How does a protein grip a surface that mixes exposed aromatic rings with acidic side chains? The rings offer greasy area to bury, but covering a carboxylate costs energy unless a polar partner replaces its water. That is the problem posed by this site on a pentatricopeptide repeat-containing protein from rosids, and the binder taking it on is a nanobody. All structures and outcomes here are predictions, with no experiment behind them.

Target: MKSGLKVFDEIPKWNVVAWTSLIAGYVNNDCASEAIRVFKDMESLNVEPNEITLVNVHVACARSRDLGTGKLVHSRVHQLGYDPFVSNCNPNLVLATAIFNVYVKCSNLNTARDLFDKMPKRNLVAWN

Starting nanobody: QVQLQESGGGLVQPGGSLRLSCAASGSTSGIYAMGWYRQAPGKQRELVAAIARDGIPFYADSVKGRFTISRDNAKNTVYLQMNSLKPEDTAVYYCTAYDRAARKVYWGQGTQVTVSS

The predicted pose of the binder on its target:
């Protein structure tokens, strides 16, 4: 027997770091729609996103002005326990800003105003 | 089905170089991304590098600046140029591919890379 190491009986998945890196790469190359598609691939393979994943996907939704996907991903943030607009002791301001920007860029100003009022450690944002 | 065949592994001294190749065959039209994972004895399989069809690459922090991934879409082949090799790079290196249409990840059989004096 000269076969390689048989440590697993199952085929390994690509991990969250790999998927998030592809998503971030597409965001950084102005390919917002493809970043969203890669995120959907990631979830269809049951790889749970992390906060960095969710920041990048929200950036992509804002740039593509995709409110529908933006709302779904915002709901996903809540489902995963990352929602920076509800009570928690260590809110992620980068994620909060990325979510807020979806609603601003998509002209959902009622939601944007509500989120601004709930912004953790409110930063000075040029909002009128 | 997709079959992945690795080549280019071997024994090399610290500081040396190797180039890995992985050719995909079979129903390859749905392949979206290809890459390399490695597994050292007693460790979990870890991502080394990946590259999407449009040429956007990713590297693990431990190999950035030393390894370069590239892709020839016409040949359905991915390459990993490994420079400045260290003993901790010793592992079985597995080619991997993500087929978007099939929603499936494929793996090669692996090729051994050993960095030792």
């Amino acid at each position: 027997m000269k076969s390689g190491l048989k440590v697993f009986d199952e085929i390994p998945k690509w991990n969250v770091v790999a998927w998030t890196s592809l998503i971030a790469g597409y965001v950084n190359n102005d390919c917002a729609s493809e970043a969203i598609r890669v995120f959907k691939d990631m979830e269809s393979l049951n790889v749970e996103p992390n906060e960095i994943t969710l920041v990048n996907v929200h950036v992509a939704c804002a740039r593509s002005r995709d409110l529908g996907t933006g709302k779904l991903v915002h709901s996903r943030v809540h489902q995963l326990g990352y929602d920076p607009f509800v009570s928690n002791c260590n809110p992620n301001l980068v994620l909060a800003t990325a979510i807020f920007n979806v609603y601003v860029k998509c002209s959902n100003l009622n939601t944007a105003r509500d989120l601004f009022d709930k912004m953790p450690k409110r930063n000075l944002v040029a909002w009128n | 089905q997709v079959q992945l065949q690795e080549s280019g592994g071997g024994l090399v001294q610290p500081g040396g170089s190797l180039r890995l190749s992985c050719a995909a065959s079979g129903s390859t039209s749905g392949i979206y991304a290809m890459g390399w994972y490695r597994q050292a004895p007693g460790k979990q399989r870890e991502l080394v590098a990946a590259i999407a069809r449009d040429g956007i690459p990713f590297y693990a922090d431990s190999v950035k600046g030393r390894f370069t991934i590239s892709r020839d879409n016409a040949k359905n082949t991915v390459y990993l140029q490994m420079n400045s090799l260290k003993p901790e790079d010793t592992a079985v290196y597995y080619c991997t591919a993500y087929d978007r249409a099939a929603r499936k990840v494929y793996w090669g059989q692996g090729t051994q890379v050993t960095v030792s004096s």

Numbering runs sequentially along each chain rather than following an antibody scheme. Every swap is in the nanobody, and each design is built on and compared with the incumbent, the best so far.

## Design 1

Problem: What happens with proline in place of Ala33 and lysine in place of Arg103?

Solution: Predicted binding is much weaker, and no reliable complex emerges. In the incumbent, Ala33 in CDR1 rests against target Trp14, while Arg103 in CDR3 only grazes the target. Proline may distort CDR1, though neither swap is isolated.

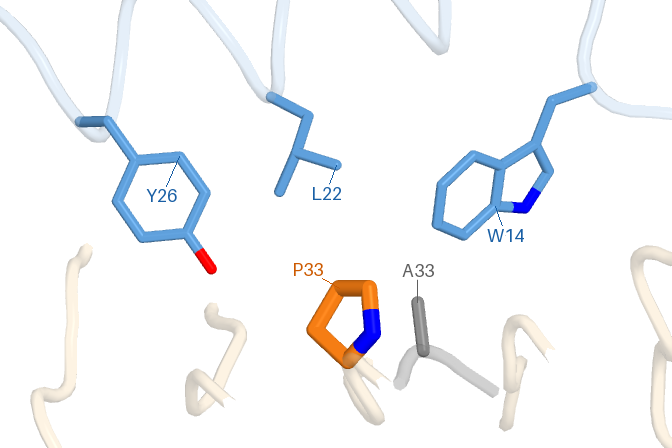
Proline at 33 near target Trp14, Leu22 and Tyr26, with the old side chain gray, the new orange and the target blue. Each close-up shows one of several predicted models, with close polar atoms joined by dashes; a bond that most other predictions lack is treated as absent in the text.

## Design 2

Problem: How about asparagine in place of Phe58, serine in place of Thr96, histidine in place of Tyr98 and glycine in place of Val105?

Solution: Modelled binding is far weaker, with the placement uncertain. Phe58 in CDR2 meets target Ser21, and the other three, all in CDR3, surround target Trp14. Smaller side chains probably leave that ring less covered.

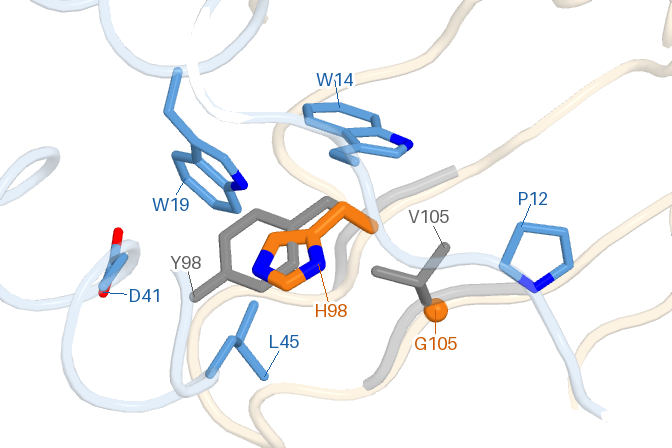
His98 and Gly105 overlaid on the earlier pose, near target Trp14, Trp19 and Asp41.

## Design 3

Problem: What about asparagine in place of Tyr32, isoleucine in place of Asp54, leucine in place of Phe58 and phenylalanine in place of Tyr98?

Solution: Predicted binding is again much weaker, and the pose is unresolved. The incumbent's Tyr32 and Asp54 hydrogen-bond to target Tyr26, and its Tyr98 to target Asp41. Isoleucine and phenylalanine side chains cannot make such bonds, which may contribute.

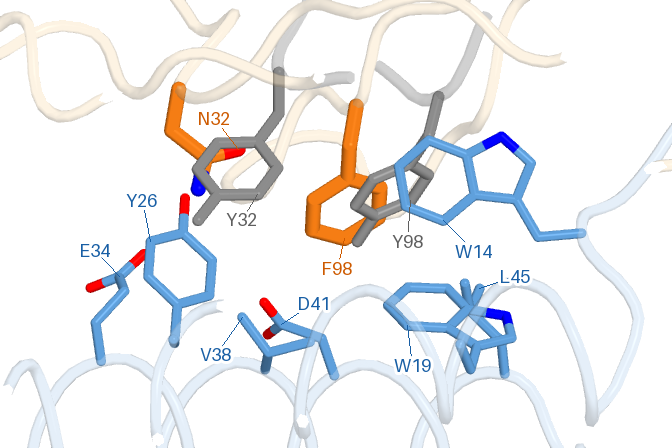
Phe98 and Asn32 with target Trp14, Tyr26, Glu34 and Asp41.

## Design 4

Problem: What does proline in place of Ala33 do alongside asparagine in place of Asp54?

Solution: Computed binding is weaker, without a dependable pose. Asparagine could in principle keep Asp54's hydrogen bond to target Tyr26, so suspicion falls on the proline, shared with design 1 but never tried alone.

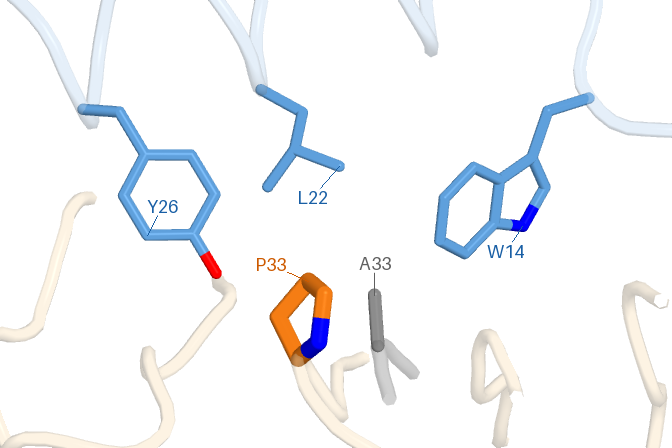
Pro33 beside target Trp14, Leu22 and Tyr26.

## Design 5

Problem: What follows from leucine in place of Asp54, arginine in place of Phe58, histidine in place of Tyr98 and asparagine in place of Arg103?

Solution: The prediction is for far weaker binding and no settled arrangement. Leucine cannot hydrogen-bond to target Tyr26, and histidine may fall short of target Asp41, but the cause remains open.

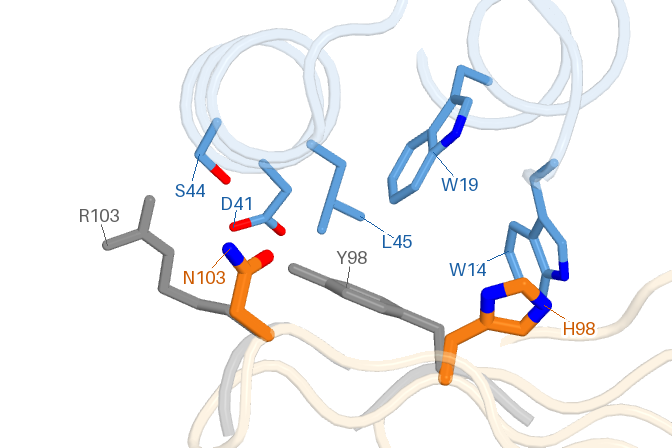
His98 and Asn103 overlaid on the earlier pose, near target Asp41, Ser44 and Leu45.

## Design 6

Problem: How does the nanobody fare with proline in place of Tyr32 and asparagine in place of Tyr98?

Solution: Predicted binding is much weaker, with no trustworthy pose. Tyr32 lies against target Tyr26, Glu34 and Val38, and Tyr98 against target Trp14, Trp19, Asp41 and Leu45. Removing both rings plausibly hollows out the interface.

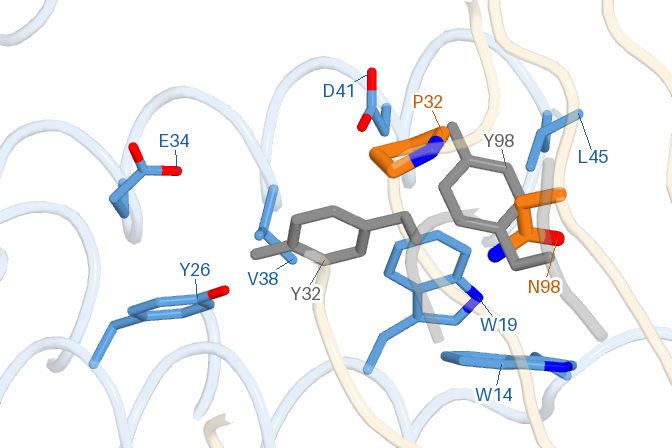
Asn98 and Pro32 with target Trp14, Tyr26, Glu34 and Asp41.

## Design 7

Problem: What about glycine in place of Ala33 and serine in place of Tyr98?

Solution: Binding is predicted to be far weaker, and the docking is unclear. Both original residues touch target Trp14. Serine keeps a hydroxyl, but probably lacks the reach and bulk to stand in for tyrosine.

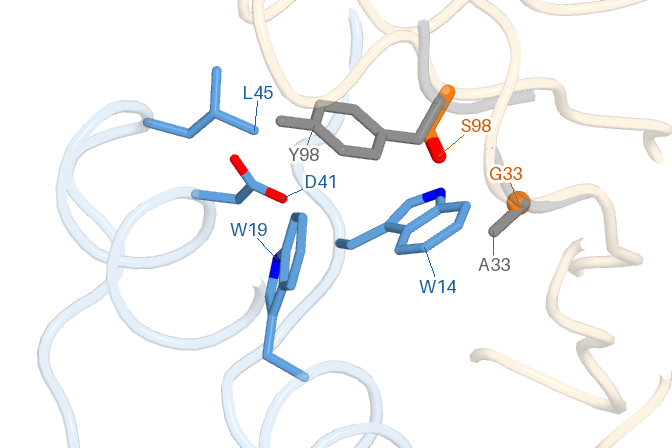
Ser98 and Gly33 overlaid on the earlier pose, near target Trp14, Trp19 and Asp41.

## Design 8

Problem: What comes of phenylalanine in place of Tyr32, tyrosine in place of Phe58, histidine in place of Tyr98 and lysine in place of Arg103?

Solution: Predicted binding is weaker. Phe32 loses the hydrogen bonds to target Tyr26 and Glu34, and His98 keeps its neighbours but loses the bond to target Asp41. Those losses seem to outweigh Tyr58's new contacts with target Val17 and Ala18.

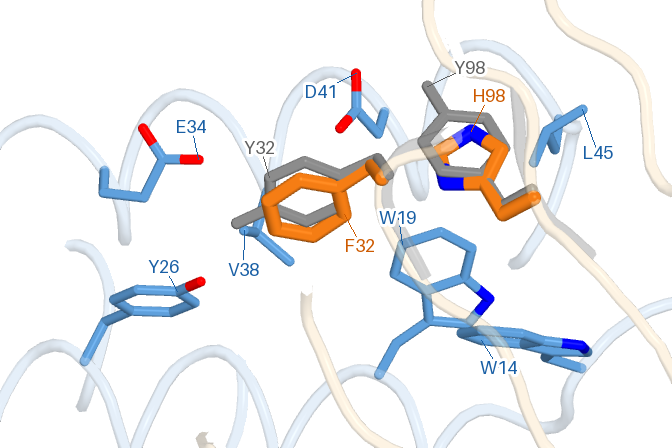
His98 and Phe32 with target Tyr26, Glu34 and Asp41.

## Design 9

Problem: What happens with tryptophan in place of Tyr32 and isoleucine in place of Val105?

Solution: Predicted binding is stronger, making this the incumbent. Trp32 still covers target Tyr26, Glu34 and Val38, though without tyrosine's hydrogen bonds. Ile105 keeps target Trp14 and reaches target Leu45. Extra nonpolar burial may account for the gain.

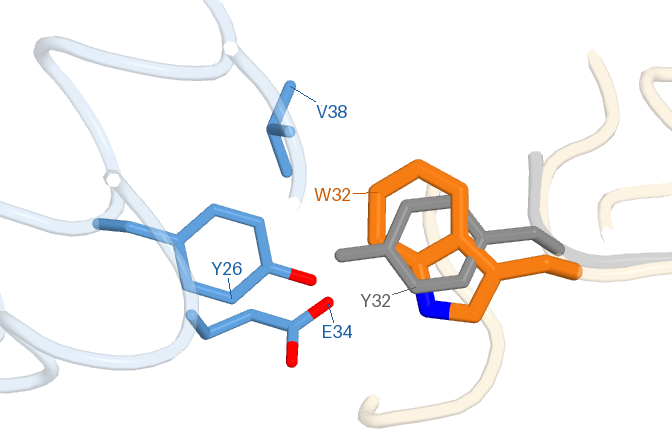
Trp32 with target Tyr26, Glu34 and Val38.

## Design 10

Problem: How about threonine in place of Ala52 and tyrosine in place of Phe58?

Solution: Modelled binding is stronger, and both swaps carry forward. Ala52 hardly reaches target Tyr26, whereas Thr52 hydrogen-bonds to it and contacts target Leu22. Tyr58 extends from target Ser21 to Val17 and Ala18. The nanobody's Tyr37 also gains a bond to the backbone of target Lys13.

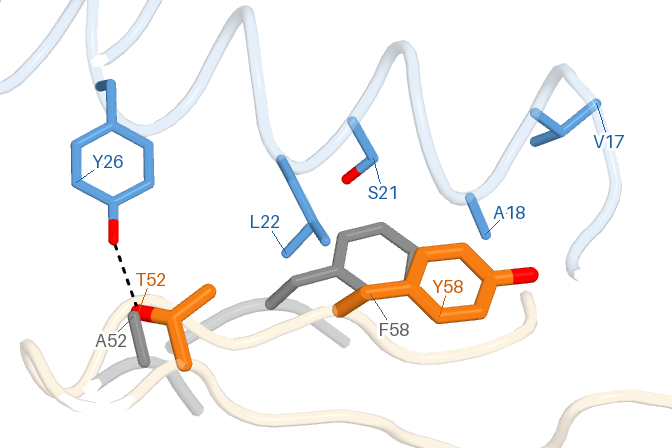
Tyr58 and Thr52 with target Val17, Ala18, Ser21, Leu22 and Tyr26.

## Design 11

Problem: What does isoleucine do in place of both Ala33 and Arg53?

Solution: Predicted binding is weaker. Ile33 adds contact with target Trp19, but neighbouring Trp32 loses target Leu22 and a hydrogen bond it makes to target Glu34 in the current incumbent. Crowding is possible. Position 53 has no lasting contact either way, so its role is unclear.

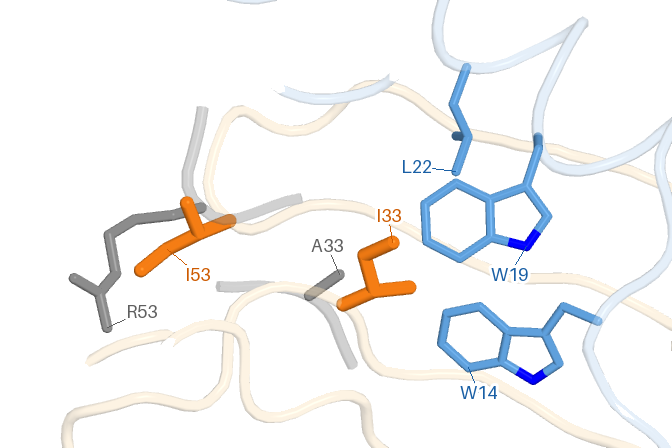
Ile33 and Ile53, with target Trp14, Trp19 and Leu22.

## Design 12

Problem: What about lysine in place of Thr52 and phenylalanine in place of Tyr58?

Solution: Computed binding is much weaker, and no pose is convincing. Phenylalanine at 58 served in earlier incumbents, so lysine is the likelier cause: a long, charged chain seems ill suited to Thr52's spot against target Leu22 and Tyr26.

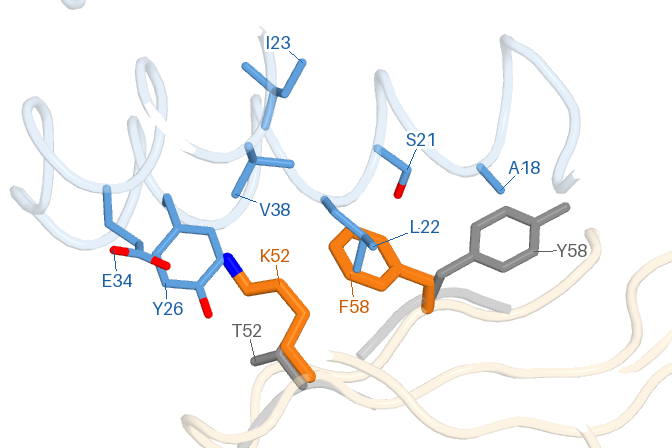
Phe58 and Lys52 overlaid on the earlier pose, near target Ser21, Leu22 and Tyr26.

## Design 13

Problem: What follows from leucine in place of Asp54 and methionine in place of Ile56?

Solution: The prediction is weaker binding. Leu54 removes a like charge near target Glu34, but gives up the hydrogen bond to target Tyr26, a ring that Trp32 also stops touching. Met56's added contact with target Asn29 apparently cannot compensate.

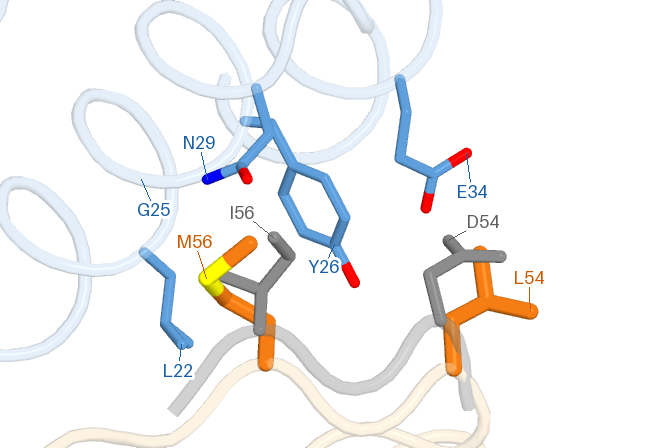
Met56 and Leu54 with target Leu22, Tyr26, Asn29 and Glu34.

## Design 14

Problem: What happens with serine in place of Gly30, histidine in place of Trp32, isoleucine in place of Ala33 and threonine in place of Pro57?

Solution: Predicted binding is stronger, and all four swaps enter the incumbent. His32 trades tryptophan's broad packing for hydrogen bonds to both target Tyr26 and Glu34. Ile33 spans target Trp14, Trp19 and Leu22, while Ser30 and Thr57 make little or no contact. Given design 11, a smaller ring at 32 may make room for isoleucine, though no swap is isolated.

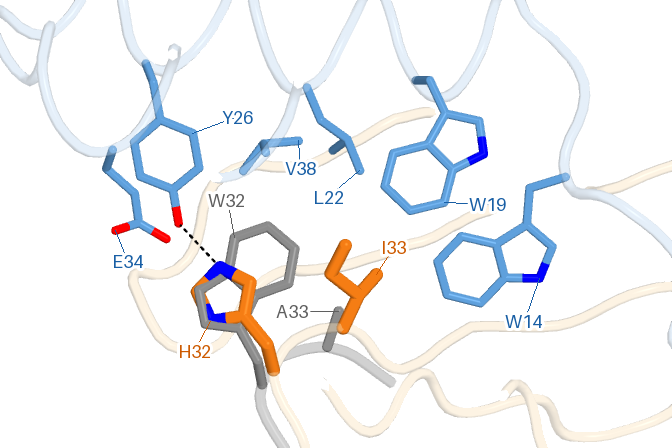
His32 and Ile33 with target Trp14, Trp19, Leu22, Tyr26 and Glu34.

## Design 15

Problem: How about threonine in place of Ile33, methionine in place of Ile56, asparagine in place of Tyr98 and isoleucine in place of Arg103?

Solution: Modelled binding is far weaker, with no credible placement. Smaller polar residues at 33 and 98 probably uncover target Trp14, although the other swaps may share the cost.

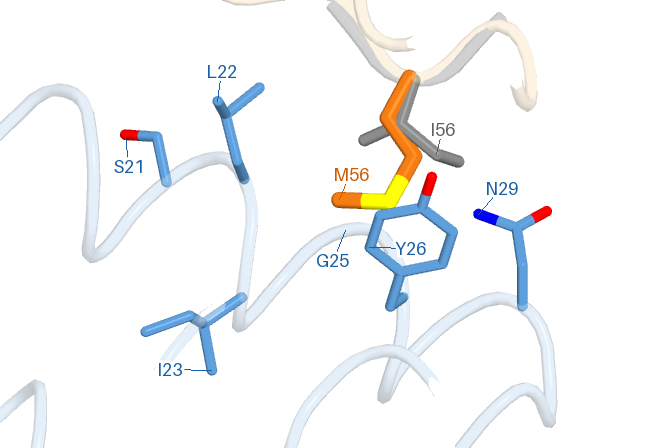
Met56 overlaid on the earlier pose, near target Leu22, Gly25, Tyr26 and Asn29.

## Design 16

Problem: What comes of tyrosine in place of Ile33 and alanine in place of Thr57?

Solution: Predicted binding is weaker. Tyr33 reaches target Val38 and hydrogen-bonds to target Asp41, but Thr96 loses its bond to target Trp14 and Tyr98 loses contact with that ring. Position 57 stays peripheral, suggesting that the large tyrosine displaces useful neighbours.

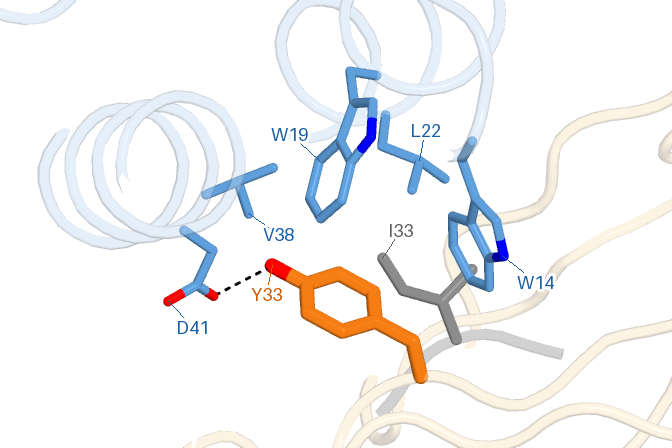
Tyr33 with target Trp14, Trp19, Leu22, Val38 and Asp41.

## What this target wants

Design 14 is the best overall, with a confidently modelled interface and much stronger predicted binding than the start. It carries Ser30, His32, Ile33, Thr52, Thr57, Tyr58 and Ile105.

Final nanobody: QVQLQESGGGLVQPGGSLRLSCAASGSTSSIHIMGWYRQAPGKQRELVAAITRDGITYYADSVKGRFTISRDNAKNTVYLQMNSLKPEDTAVYYCTAYDRAARKIYWGQGTQVTVSS

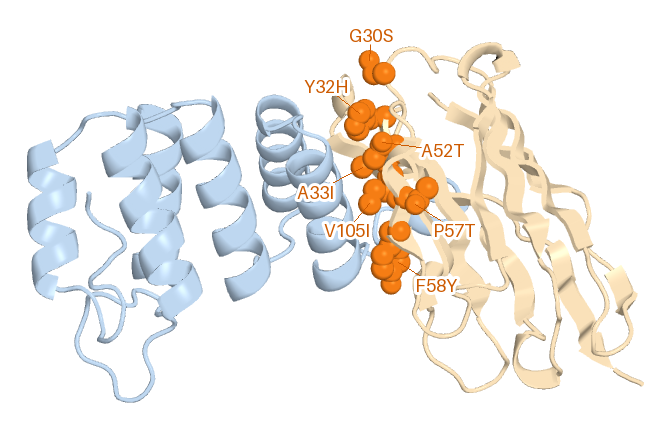
The final complex, with the target pale blue, the nanobody pale orange and side chains that differ from the start as orange spheres.

The predictions favor enclosing target Trp14 with medium-sized hydrophobic side chains at 33 and 105, supported by the nanobody's Tyr37, Leu47 and a hydrogen bond from Thr96. Around target Tyr26, they favor compact hydrogen-bonding residues, His32, Thr52 and Asp54, with nonpolar Ile56 alongside. Tyr58 covers the nearby helix surface.

The target's acids are met by the nanobody's His32, Tyr98 and Arg100. Arg100, never swapped, forms salt bridges to target Glu34 and Asp41. Tyr98 combines a ring with a hydroxyl, and every design replacing it has weaker predicted binding, though always in company with other swaps.

With the same caveat, the predictions argue against proline at 32 or 33, tyrosine at 33, lysine at 52 and greasy residues at 54. They favor added bulk only where the neighbouring contacts largely survive it.